Fitting an antibody to a ferredoxin oxidoreductase subunit

How can an antibody cover a hydrophobic patch while accommodating the charged side chains around it? That is the problem posed by this site on the delta subunit of bacterial 2-oxoglutarate ferredoxin oxidoreductase. All structures and binding effects described here are computed, and none is measured.

Target sequence: MAQVTFNEERCKGCELCVSVCPKKILRMADRFNSKGYRPAEISDQSQCIGCTFCARMCPDVVIEVYK

Starting antibody Fv: VH: QVQLVQSGAEVKKPGASVKVSCKGSGYDDIYYFMHWVRQAPGQRLEWIGEIFPSNGYTYYNQKFKGRVTLTVDISASTAYMELSSLRSEDTAVYYCAREPFNEEENEPLYVWGQGTLVTVSS VL: DVVMTQSPLSLPVTPGEPASISCRSSQSLLASNGNNYLNWYLQKPGQSPQLLIYGASDRASGVPDRFSGSGSGTDFTLKISRVEAEDVGVYYCMQYLHRPYTFGQGTKVEIK

Antibody residues are marked HC (heavy chain) or LC (light chain), and unmarked residues belong to the target. Numbering is sequential along each chain.

Q: HC Leu109 in CDR-H3 and LC Leu29 in CDR-L1 make no steady target contact. What does HC L109T/LC L29V do?

A: Predicted affinity rises sharply, and both mutations are carried forward. Neither new residue steadily touches the target. Elsewhere, HC Asn55 gains packing against Ser19, LC Tyr101 loses its hydrogen bond to Arg56, and LC Arg99 no longer sits close to that arginine. Reduced charge repulsion may help, but neither mutation can be credited alone.

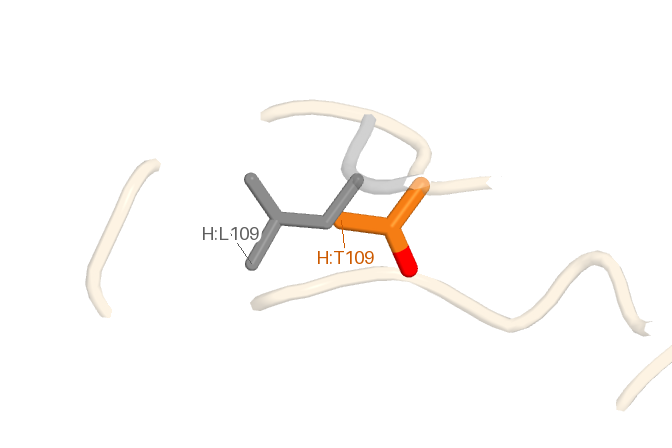
HC L109T, with the old side chain gray and the new one orange; target residues, blue in close-ups, are too distant to appear. These views use one predicted model apiece and draw its polar contacts as dashes; some don't hold up in repeat predictions, and the text doesn't count them.

Q: HC Phe52 in CDR-H2 rests against Val20, Phe53 and Met57. How does HC F52V compare with the best design so far?

A: It is predicted to be harmless but no better, and is not kept. Valine still reaches Val20 and Met57, though not Phe53. New contacts from HC Tyr31 and HC Asn55 may offset the packing lost here and nearby.

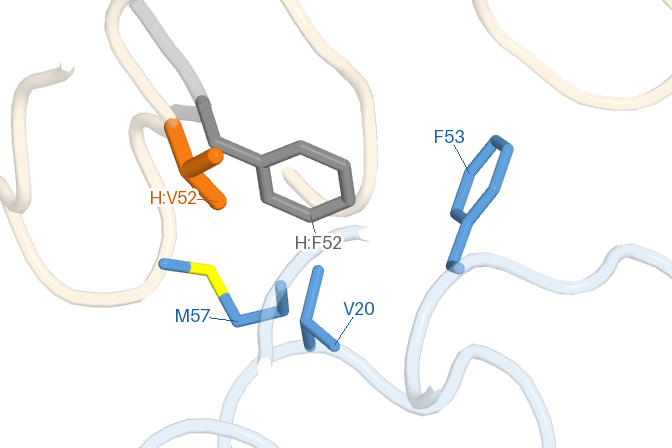
HC F52V with target Val20, Phe53 and Met57.

Q: HC Tyr31 in CDR-H1 covers Val20, Cys21 and Pro22. What happens with HC Y31W?

A: This variant scores below the best design so far. Tryptophan keeps Val20 and Pro22 but trades Cys21 for Lys24, suggesting that the larger ring fits this stretch less well.

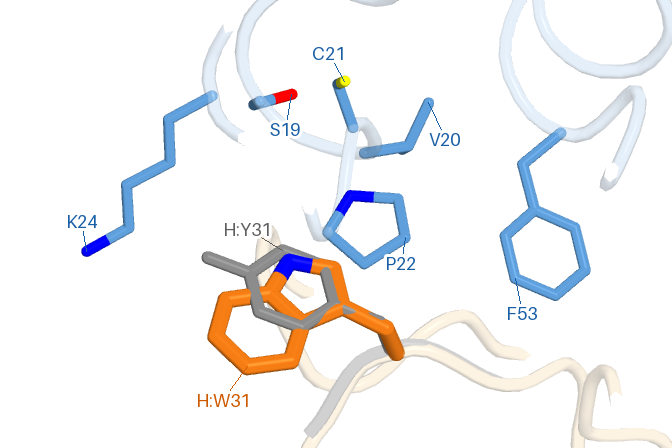
HC Y31W with target Val20, Cys21, Pro22 and Lys24.

Q: HC Phe101 in CDR-H3 lies against Ile49, Gly50, Cys51 and Phe53. LC Asn33 in CDR-L1 hydrogen-bonds to the Val65 backbone and touches Tyr66. What follows from HC F101M/LC N33S?

A: The pair is predicted to impair binding greatly. Methionine gains Pro22 but leaves Gly50 and Cys51. Serine contacts Glu64 and Tyr66, while LC Asn35 takes over the bond to Val65. A flat ring may suit the glycine-containing loop better, though either mutation could be responsible.

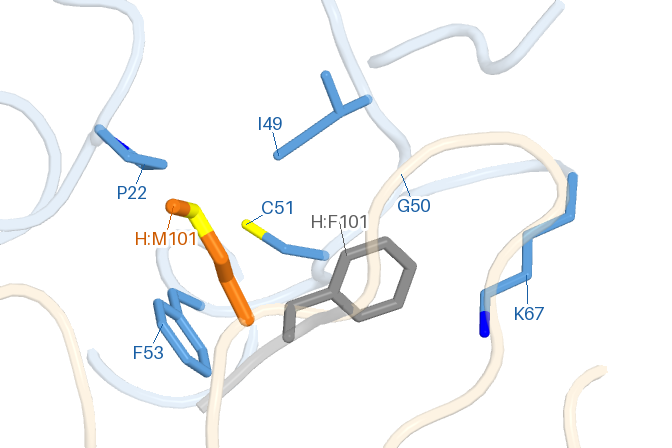
HC F101M with target Pro22, Ile49, Gly50, Cys51 and Phe53.

Q: LC Tyr101 in CDR-L3 now only grazes Arg56. What is the effect of LC Y101R?

A: Predicted affinity falls steeply. The new arginine puts a positive charge beside Arg56, making repulsion the likely cause.

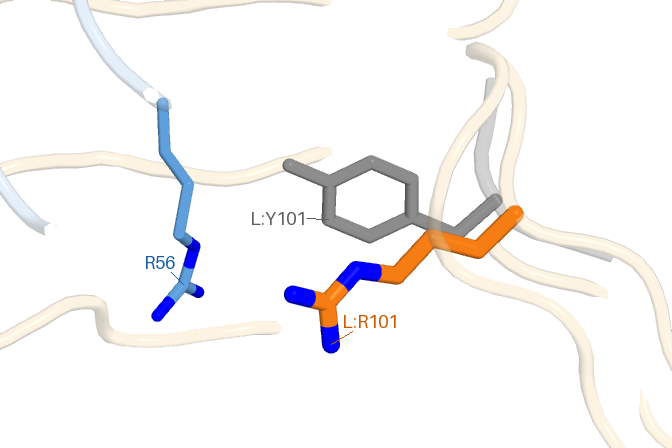
LC Y101R with target Arg56.

Q: HC Glu103 in CDR-H3 forms a salt bridge with Lys23 and leans on Ile49. How does HC E103W fare?

A: It is predicted to be very harmful. Tryptophan touches Pro22 and Ile49, but this packing apparently cannot replace the charge pair.

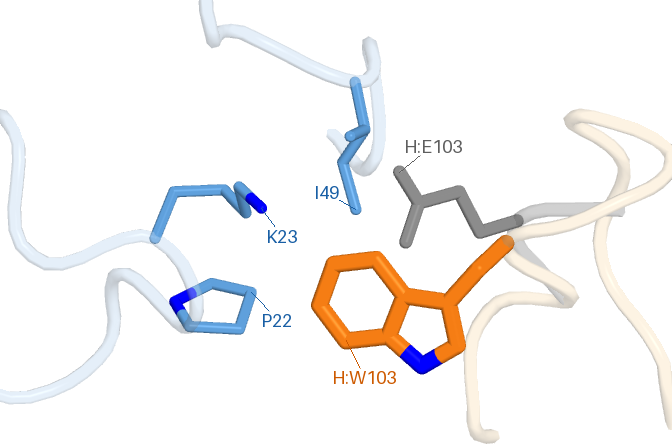
HC E103W with target Pro22, Lys23 and Ile49.

Q: Also in CDR-H3, HC Glu99 forms a salt bridge with Arg56, while HC Phe101 covers the Ile49 loop. What about HC E99G/F101Y?

A: The variant scores far below the best design so far. Glycine loses the bridge, tyrosine merely brushes Ile49 and Cys51, and the bridge from HC Glu103 to Lys23 disappears too. Added flexibility or the new hydroxyl may unsettle CDR-H3, but their effects cannot be separated.

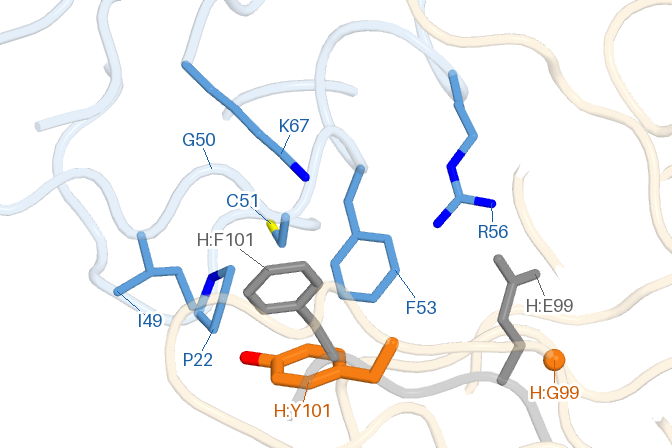
HC E99G/F101Y with target Ile49, Gly50, Cys51, Phe53 and Arg56.

Q: HC Glu103 pairs with Lys23, whereas LC Tyr96 in CDR-L3 has no steady partner. What does HC E103D/LC Y96W bring?

A: A large fall in predicted affinity. Aspartate keeps Ile49 but loses the salt bridge, perhaps because it is shorter. Tryptophan meets Arg56, LC Arg99 again approaches that positive charge, and HC Phe101 exchanges Gly50 and Cys51 for Pro22. Either mutation may contribute to the fall.

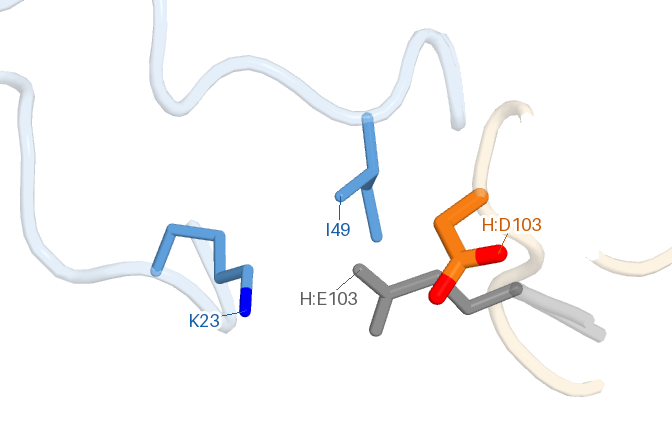
HC E103D with target Lys23 and Ile49.

Q: HC Phe52 touches Val20, Phe53 and Met57. How does HC F52M do?

A: It is predicted to impair binding. Methionine reaches the same residues, although HC Phe101 loses Phe53. The contacts explain little, but since valine is tolerated, methionine's flexibility may matter more than the missing ring.

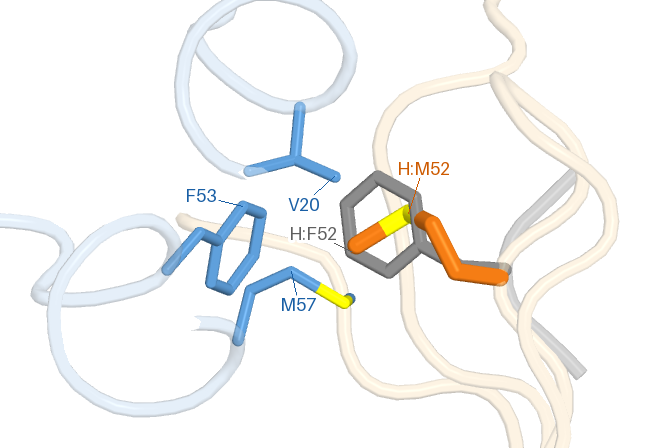
HC F52M with target Val20, Phe53 and Met57.

Q: What if HC Glu103, the partner of Lys23 and Ile49, undergoes HC E103M?

A: Predicted affinity falls. Like tryptophan, methionine contacts Pro22 and Ile49 but cannot form a salt bridge, again suggesting that the pairing with Lys23 matters.

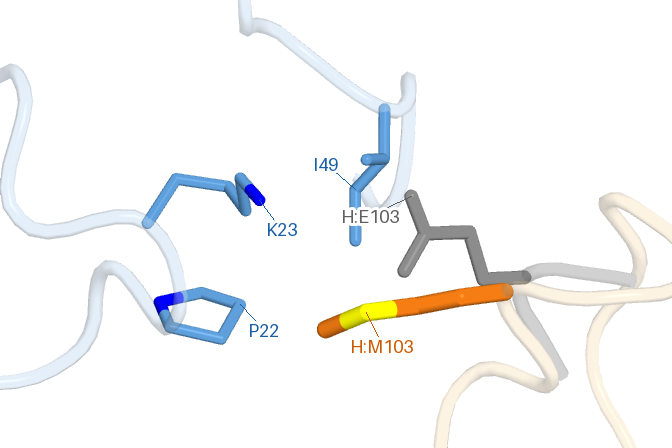
HC E103M with target Pro22, Lys23 and Ile49.

Q: HC Tyr31 spans Val20 through Pro22, and HC Phe52 meets Val20, Phe53 and Met57. What comes of HC Y31N/F52I?

A: Together they are predicted to be very harmful. Asparagine hydrogen-bonds to the Ser19 backbone and retains only Pro22 of the old contacts, while isoleucine misses Phe53. HC Phe33 also loses Met57, and HC Phe101 loses Gly50. Thinner hydrophobic coverage from the pair is a plausible reason.

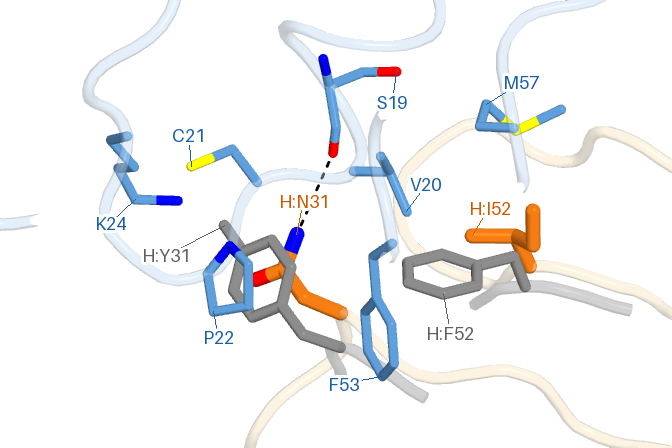
HC Y31N/F52I with target Ser19, Val20, Pro22, Phe53 and Met57.

Q: LC Ser32 in CDR-L1 hydrogen-bonds to Glu64. What does LC S32Y do?

A: Predicted affinity is essentially unchanged, and serine stays. Tyrosine lies against Glu64 instead of bonding to it, so this hydrogen bond seems replaceable.

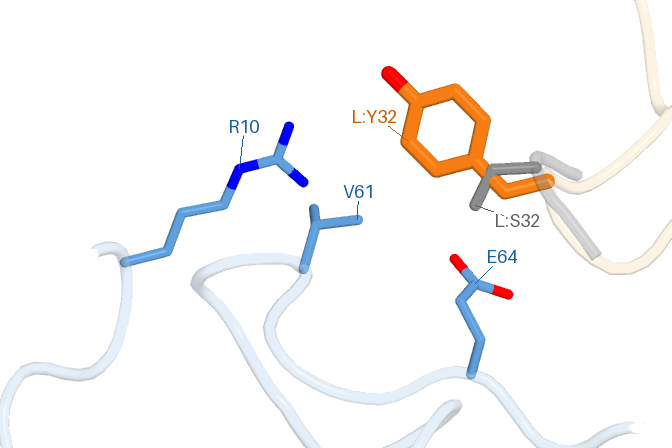
LC S32Y with target Arg10, Val61 and Glu64.

Q: In CDR-H2, HC Phe52 contacts Val20, Phe53 and Met57, and HC Tyr57 also touches Met57. How does HC F52Y/Y57F compare?

A: It scores below the best design so far. The new tyrosine adds a hydrogen bond to the Val20 backbone and the new phenylalanine reaches Leu16, but HC Tyr31 loses Val20. That loss, or the cost of burying a hydroxyl, may outweigh the gains, though neither mutation is tested alone.

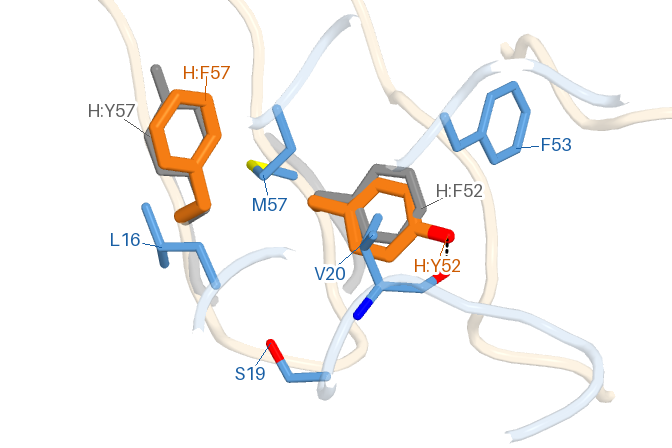
HC F52Y/Y57F with target Leu16, Val20, Phe53 and Met57.

Q: HC Tyr110 in CDR-H3 has no lasting contact with the target. What happens with HC Y110W?

A: It is predicted to improve binding and is carried forward. Tryptophan has no lasting contact either, so direct interactions do not explain the gain. It might help support the loop.

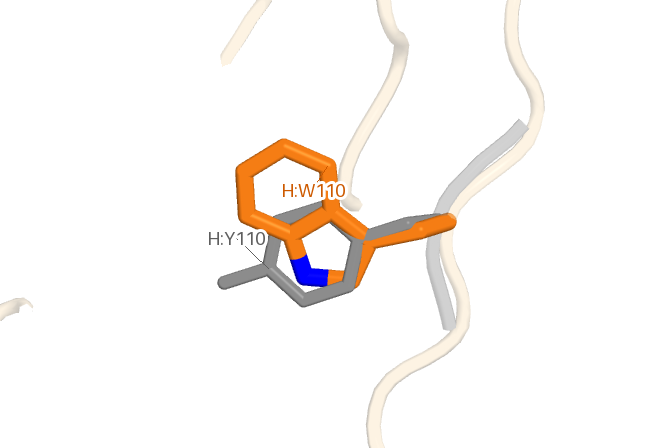
HC Y110W, with no target residue near enough to draw.

Q: HC Tyr31 covers Val20 through Pro22, and HC Glu103 engages Lys23 and Ile49. What is the effect of HC Y31E/E103R?

A: The variant scores far below the best design so far. Its position on the target cannot be modelled reliably, so its contacts are unknown. Placing a charge on hydrophobic surface and an arginine near Lys23 could both be costly.

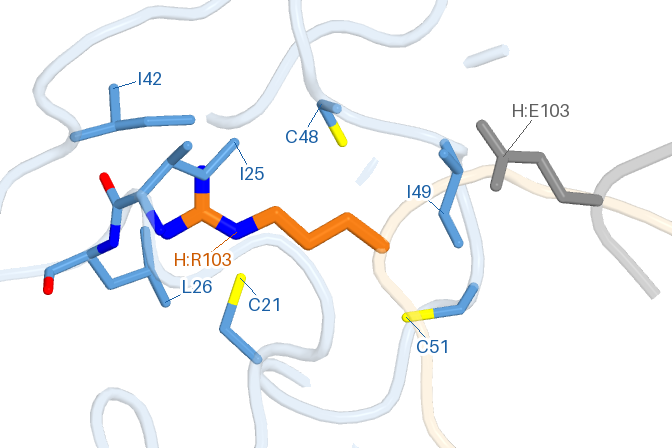
HC E103R laid onto the earlier design's pose, with target Cys21, Cys48, Ile49 and Cys51.

The best design overall carries HC L109T/Y110W and LC L29V. It scores far above the start, and its modelled interface is moderately confident.

Final sequence: VH: QVQLVQSGAEVKKPGASVKVSCKGSGYDDIYYFMHWVRQAPGQRLEWIGEIFPSNGYTYYNQKFKGRVTLTVDISASTAYMELSSLRSEDTAVYYCAREPFNEEENEPTWVWGQGTLVTVSS VL: DVVMTQSPLSLPVTPGEPASISCRSSQSVLASNGNNYLNWYLQKPGQSPQLLIYGASDRASGVPDRFSGSGSGTDFTLKISRVEAEDVGVYYCMQYLHRPYTFGQGTKVEIK

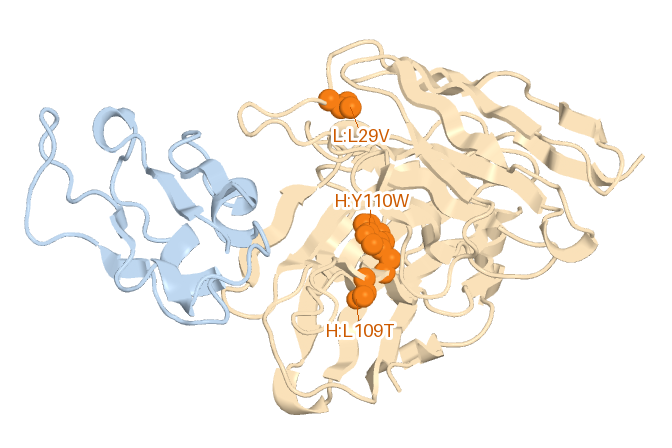
The final complex, with the target pale blue, the antibody pale orange and side chains that differ from the start as orange spheres.

For this target, the predictions favor aromatic coverage flanked by acidic side chains. HC Tyr31 covers Val20 through Pro22, HC Phe101 covers the Ile49 loop, and HC Phe33, HC Phe52 and HC Tyr57 gather around Met57. HC Glu103 pairs with Lys23, and HC Glu99, never changed alone, pairs with Arg56. In the final model, LC Tyr37 and LC Tyr96 also flank Arg56, and LC Arg99 hydrogen-bonds to its backbone. Small polar residues supply further hydrogen bonds, from HC Ser54 and HC Asn55 to Ser19 and from LC Asn33 to Val65.

The predictions tolerate valine at HC 52 and tyrosine at LC 32. They disfavor hydrophobic replacements at HC 103, arginine at LC 101, tryptophan at HC 31 and methionine at HC 52. Overall, they favor preserving the contacting side chains while varying loop positions that do not themselves touch the target.